# Substitutions in a nanobody against an ABM domain-containing protein

The starting design was a 126-residue nanobody modelled against the helices, strands and a loop of an ABM domain-containing protein from Roseobacteraceae. All structures and effects on binding were computed, not measured.

Target: MKDIVAKTEPITIVVQFQTKPGQQDHAKEVVNRILRDVLAEEGNVNVQMFQDPDDPTKFLFIETFVSKAAETAHTQTPHMQRFYQEIAEPLDGESTLAYWRPYGLFEGAGARTVDFDLPN

Starting nanobody: QVQLVESGGGLVQAGGSLRLSCAVSGRISSNYAAGWFRQAPGKEREFVATITSSSTSTLYADSVKGRFTISRDTAKNMVFLQMNSLKIEDTALYYCAVLFMFAPGTLGDPDRYNYWGQGTQVTVSS

Structure prediction before any mutation:
Amino acid sequence: MKDIVAKTEPITIVVQFQTKPGQQDHAKEVVNRILRDVLAEEGNVNVQMFQDPDDPTKFLFIETFVSKAAETAHTQTPHMQRFYQEIAEPLDGESTLAYWRPYGLFEGAGARTVDFDLPN
Amino acid sequence: QVQLVESGGGLVQAGGSLRLSCAVSGRISSNYAAGWFRQAPGKEREFVATITSSSTSTLYADSVKGRFTISRDTAKNMVFLQMNSLKIEDTALYYCAVLFMFAPGTLGDPDRYNYWGQGTQVTVSS
């Protein structure tokens, strides 16, 4: 049963997974292949991507969508369907997903001094 | 590619039993939640049962609790549904499905499942 968030309210997901030893670069390649398509989804607000500074096999993603329906639609896109197949090899164990209700999203003064390139 | 193939459906009298099987193959690890869903003619697909990959956690629709048991053989990538005390209302096309990234609240939502089988028909007669 589910009744997590009203379909029209923004929702944030927190996704974690770990890779097999030595497979972290493979996992990054798999993520990189879909990032532009994820950002282009009508319902995507933003994506934040993290790797544990002490254990390179551990990854965390924080993704905000305009609605629960948008988050569900995201999981059914062709690029996400490819991701689920491609990530299977480097992935170790279950991934986790948790829902959060965003109540604010802001950039601070330092944002203009930090850039991340979209992958080639 | 990922394929799910259901088997074990058929015609059974009310009160009888059937065991459904789902073979999961292709480019897939064992780190998925697996579910059974069913669809009767003219109705929406409904949740029946799900089992997670790393634990014995199971979830059942209220209508099947105590009568149906989901299980899996992770080494063989097989998922099973033991259906006992079958009722006429259990008549439906039964689908196996898998879900990779899940929270507890997503396990019963068919819109979240990533891969689906073609279904196996279960018909319960009086």
């Amino acid at each position: 049963m589910k009744d997590i968030v009203a379909k029209t309210e923004p929702i944030t997901i927190v996704v974690q997974f770990q890779t097999k030893p030595g497979q972290q670069d493979h996992a990054k390649e798999v993520v990189n292949r879909i990032l532009r398509d994820v950002l282009a989804e009508e319902g995507n607000v933003n994506v934040q991507m993290f790797q544990d500074p002490d254990d390179p096999t551990k990854f965390l993603f924080i993704e905000t969508f305009v609605s629960k329906a948008a988050e569900t639609a995201h999981t059914q896109t062709p690029h996400m369907q490819r991701f689920y197949q491609e990530i299977a090899e480097p992935l170790d164990g279950e991934s986790t997903l948790a829902y959060w209700r965003p109540y604010g999203l802001f950039e601070g003064a330092g944002a203009r001094t930090v850039d991340f390139d979209l992958p080639n | 590619q990922v394929q799910l193939v259901e088997s074990g459906g058929g015609l059974v009298q009310a009160g009888g039993s059937l065991r459904l099987s789902c073979a999961v193959s292709g480019r897939i690890s064992s780190n998925y939640a697996a579910g059974w869903f069913r669809q009767a003619p003219g109705k929406e697909r409904e949740f029946v049962a799900t089992i997670t990959s790393s634990s014995t956690s199971t979830l059942y629709a209220d209508s099947v609790k105590g009568r149906f048991t989901i299980s899996r053989d992770t080494a063989k990538n097989m998922v099973f549904l033991q259906m006992n005390s079958l009722k006429i209302e259990d008549t439906a096309l039964y689908y196996c499905a898998v879900l990779f990234m899940f929270a507890p609240g997503t396990l019963g939502d068919p819109d979240r499942y990533n891969y689906w089988g073609q279904g196996t028909q279960v018909t319960v007669s009086s």

Numbering is sequential along each chain, with no antibody scheme. CDR3 supplied most of the interface: its Phe100, Met101 and Asn114 gathered around target Tyr84, and its Tyr115 met target Gln81 and Gln85. Nanobody Ala103 and Thr106 rested on a target strand, and nanobody Arg112 paired with target Glu71. CDR1 and CDR2 met the target loop around Glu94.

1. Following Asn31Leu/Ala103Phe, predicted binding was greatly reduced. Nanobody Asn31 had hydrogen-bonded to the backbone of target Gly93, and Ala103 had fitted against target Leu97 and Tyr99. Leucine cannot make that bond, and phenylalanine may have crowded the strand, but the mutant could not be placed reliably enough to tell.

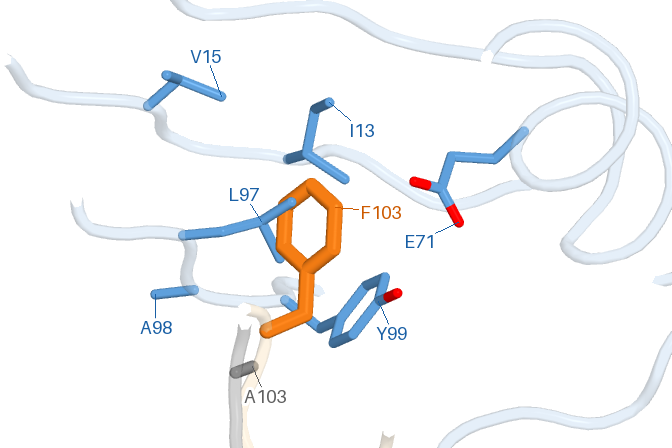
Ala103Phe near target Val15, Leu97 and Tyr99, with the mutant laid onto the earlier pose, the old side chain gray, the new one orange and target residues blue. Only one of the repeated predictions is pictured each time, with dashes for its possible hydrogen bonds; some don't hold up in repeat predictions, and the text doesn't count them.

2. With Phe100Ile/Asn114Gln, predicted binding went down. Both original side chains had lain against target Tyr84. Removing a ring and lengthening an amide may have disturbed that fit, although no dependable model of the complex emerged.

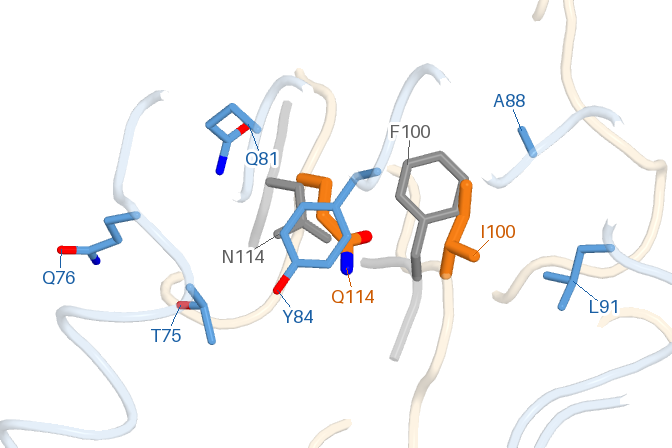
Phe100Ile and Asn114Gln with target Thr75, Gln81, Tyr84 and Ala88.

3. The next mutant was Thr52Asn/Arg112Asn, and its computed binding worsened sharply. Nanobody Thr52 had only grazed target Glu94, whereas Arg112 had engaged the target through a salt bridge to Glu71, packing on Thr72 and a hydrogen bond to Tyr99. Losing arginine's reach and charge was the likelier cause, though the mutant's placement was uncertain.

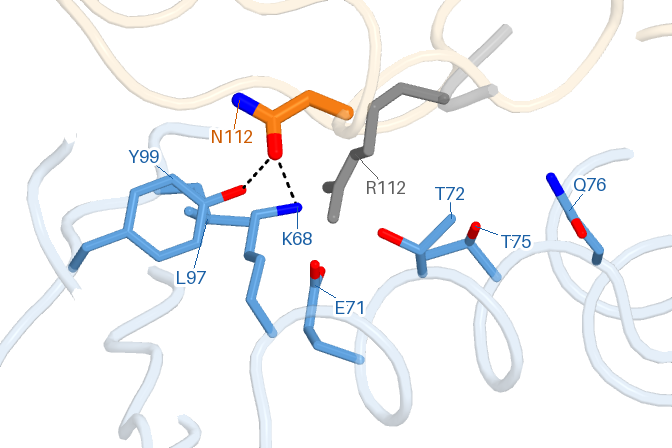
Arg112Asn with target Glu71, Thr72, Gln76 and Tyr99.

4. Ser57Ile/Met101Phe/Tyr115Phe improved predicted affinity, giving the best design so far. Nanobody Phe101 kept methionine's contacts with target Phe83, Tyr84 and Ser95 and also reached Val15, Phe17 and Ile87, suggesting that the ring filled a hydrophobic pocket more fully. Nanobody Phe115 gave up tyrosine's hydrogen bonds but gained contact with target Tyr84, while position 57 stayed off the interface. No substitution could be credited alone.

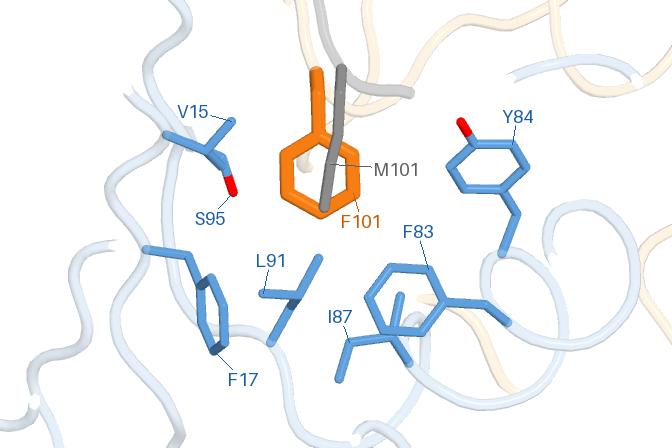
Met101Phe among target Val15, Phe17, Phe83, Tyr84 and Ile87.

5. Following Phe115Trp, modelled binding was enhanced, and the substitution was carried forward. Phenylalanine had covered target Tyr84 and Gln85, and tryptophan extended to Gln81 as well. Some CDR1 and CDR2 contacts shifted too, but the broader ring probably suited this helical surface better.

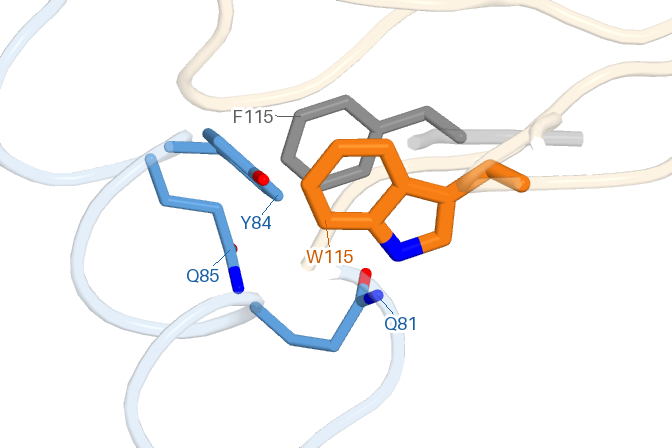
Phe115Trp beside target Gln81, Tyr84 and Gln85.

6. With Ser29Ala/Asn31Thr, predicted binding stayed about level, and the pair was not adopted. Alanine touched target Ala88 as serine had. Threonine lost the hydrogen bond to target Gly93 and traded contact with Leu91 for Glu94, suggesting that this bond was dispensable or its loss offset.

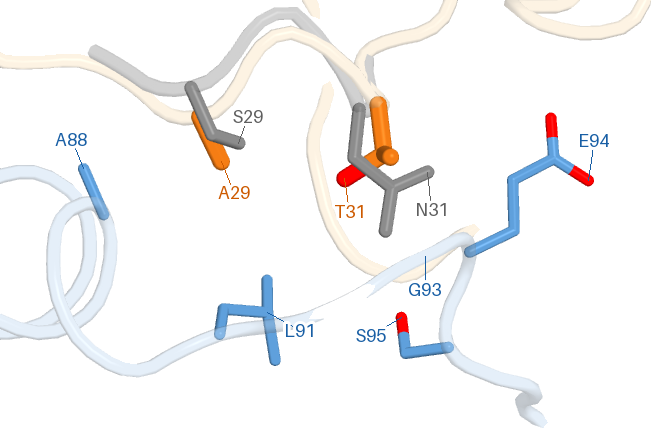
Ser29Ala and Asn31Thr near target Ala88, Leu91, Gly93 and Glu94.

7. The substitution examined next was Phe102Ile, and computed binding worsened greatly. Nanobody Phe102 had merely brushed target Leu97, and the mutant had no trustworthy pose, so contacts did not explain the loss. A β-branched side chain in place of the ring may have altered the shape of CDR3.

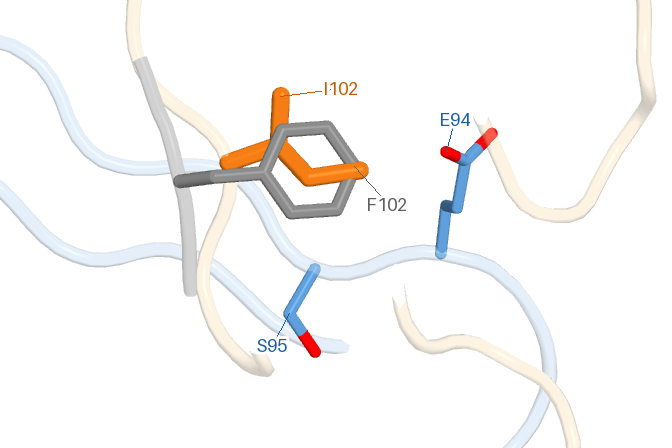
Phe102Ile near target Glu94 and Ser95.

8. Ser29Gly/Phe102Tyr raised predicted affinity and became the best design so far. Tyrosine preserved the ring and added a hydroxyl, and it now packed against target Glu94 and hydrogen-bonded to it. Glycine retained little contact with target Ala88. The new bond was a plausible source of the gain, but neither substitution was tested alone.

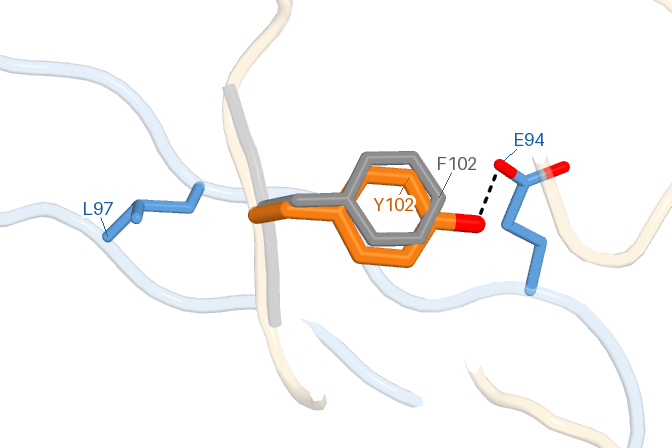
Phe102Tyr with target Glu94 and Leu97.

9. Following Tyr102Asn/Asp111Leu, modelled binding was much reduced. Asparagine, though polar, was apparently too short to engage target Glu94. The hydrogen bond from the nanobody backbone at position 111 to target Gln76 also disappeared, so either substitution could have contributed.

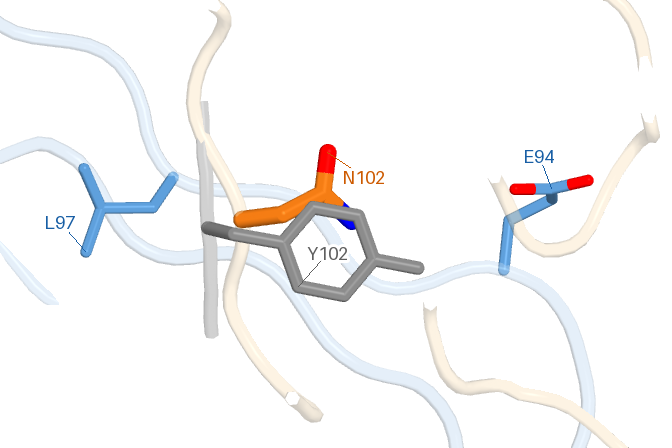
Tyr102Asn with target Glu94 and Leu97.

10. With Thr56Asp/Phe100Tyr, predicted binding went down steeply. Nanobody position 56 made no lasting contact in either form. The ring at position 100 left target Tyr84 for Ala88, perhaps because the original site could not accommodate a hydroxyl, although an effect of the added negative charge could not be excluded.

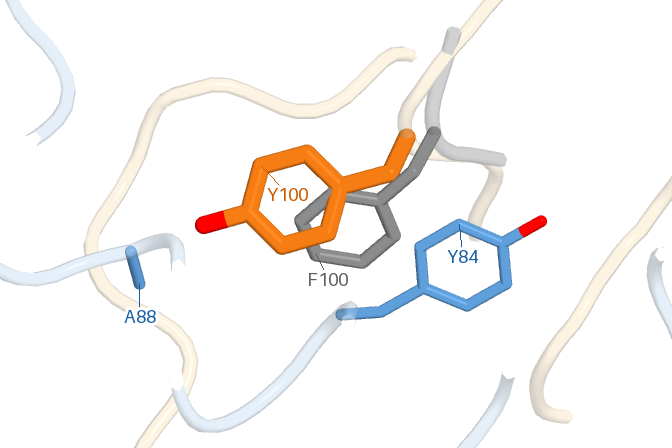
Phe100Tyr with target Tyr84 and Ala88.

11. In the case of Arg27Asn/Gly29Arg, computed binding worsened severely. Nanobody position 27 remained at the fringe of the interface. The new Arg29 formed a salt bridge with target Asp92 but also pressed against the positively charged target Lys20, and nanobody Phe100 lost contact with target Tyr84. Repulsion and displaced packing may have outweighed the new ion pair.

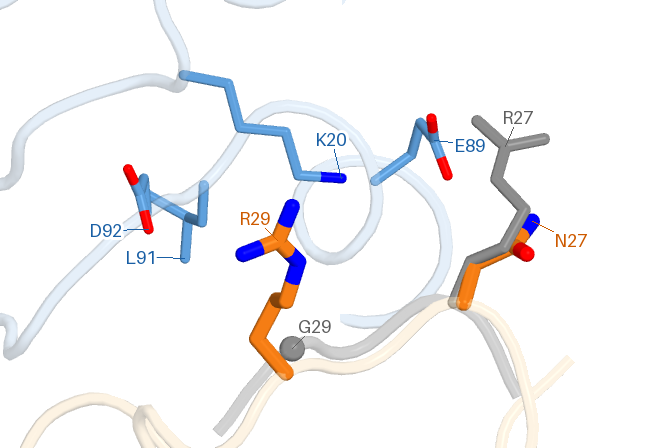
Arg27Asn and Gly29Arg near target Lys20, Glu89 and Asp92, with the old nanobody laid onto the new pose.

12. Gly29Val/Thr106Tyr greatly weakened predicted affinity. Valine rested on target Ala88 and tyrosine still met target Tyr99, so the local contacts offered no explanation. Elsewhere, nanobody Tyr102, Asp111 and Arg112 lost interactions, hinting that the added bulk had shifted CDR3.

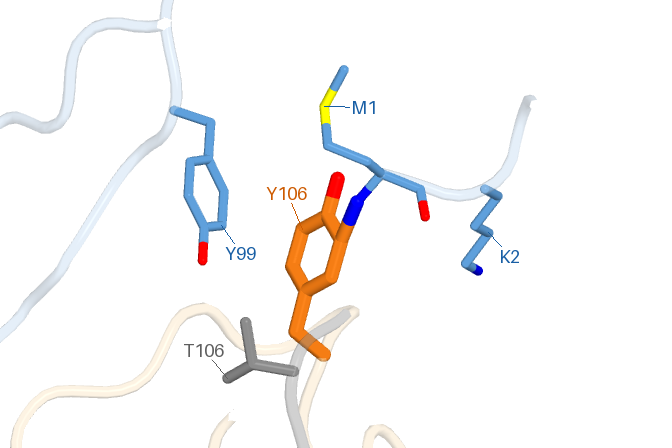
Thr106Tyr with target Met1, Lys2 and Tyr99.

13. Following Trp115His, modelled binding was strongly reduced. Histidine hydrogen-bonded to target Gln85 and the backbone of Tyr84 but no longer covered Gln81, and nanobody Asp111 and Arg112 also lost contacts. A broad ring appeared to be worth more here than added hydrogen bonds.

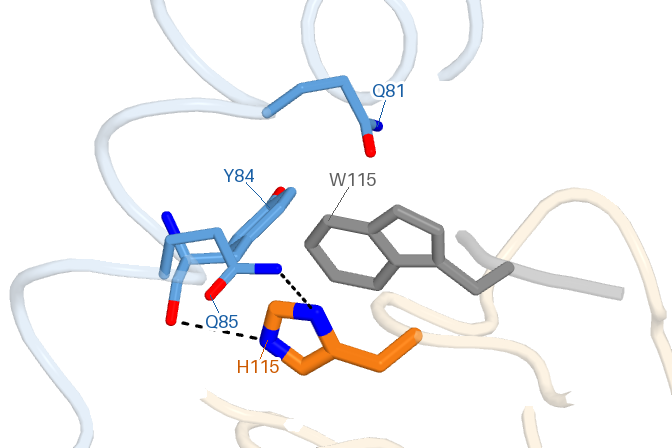
Trp115His beside target Gln81, Tyr84 and Gln85.

14. With Phe101Met/Trp115Tyr, which restored two starting residues, predicted binding went down. Methionine lost contact with target Val15, Phe17 and Tyr84. Tyrosine regained its hydrogen bonds to target Gln81 and Gln85 but packed only against the latter. The result was consistent with a preference for extensive packing, without separating the two positions.

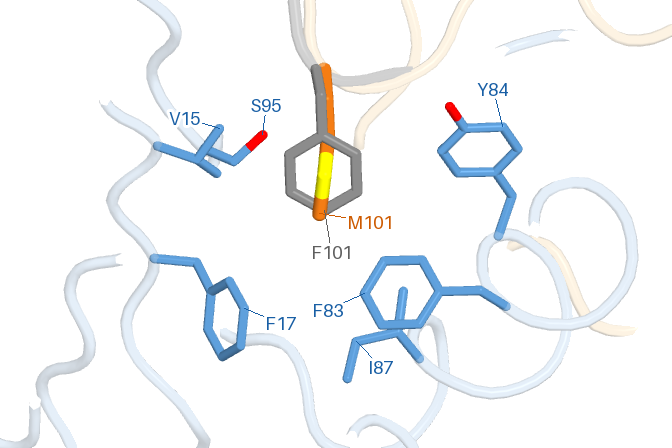
Phe101Met among target Val15, Phe17, Phe83, Tyr84 and Ser95.

15. For Ser53Ala/Tyr102Gly/Arg112Gln, computed binding worsened greatly. Alanine gained packing on target Glu94, but glycine gave up tyrosine's hold on that residue. Glutamine hydrogen-bonded to target Thr72 while losing arginine's links to Glu71, Gln76 and Tyr99. The CDR3 losses probably dominated, in unknown proportions.

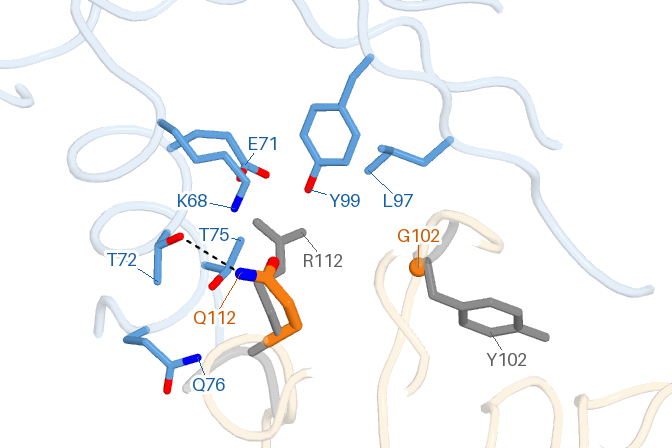
Tyr102Gly and Arg112Gln with target Glu71, Thr72, Leu97 and Tyr99.

The best design overall was mutant 8, which carried Ser29Gly/Ser57Ile/Met101Phe/Phe102Tyr/Tyr115Trp relative to the start. Its interface was modelled with confidence, and its predicted binding was far better than that of the starting design.

Final nanobody: QVQLVESGGGLVQAGGSLRLSCAVSGRIGSNYAAGWFRQAPGKEREFVATITSSSTITLYADSVKGRFTISRDTAKNMVFLQMNSLKIEDTALYYCAVLFFYAPGTLGDPDRYNWWGQGTQVTVSS

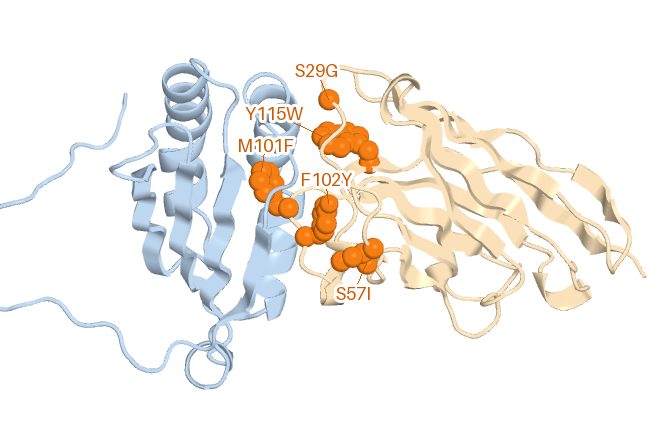
The final complex, with the target pale blue, the nanobody pale orange and side chains that differ from the start as orange spheres.

Against this target, the predictions favored an interface carried by aromatic residues in CDR3. The clearest preference, supported by single substitutions, was for tryptophan at nanobody position 115, spread across target Gln81, Tyr84 and Gln85. Position 102 appeared to need a ring, with tyrosine also reaching target Glu94. Combined substitutions pointed, less firmly, to phenylalanine at 101 for the pocket lined by target Val15, Phe17 and Phe83, phenylalanine at 100 against target Tyr84, and arginine at 112 opposite target Glu71.

The predictions disfavored trading ring surface for hydrogen bonds at nanobody position 115 and removing the ring at 102. Mutants that lost the charge at 112, or put bulkier side chains at 29, 103 or 106, also had much weaker predicted binding, although each carried other substitutions.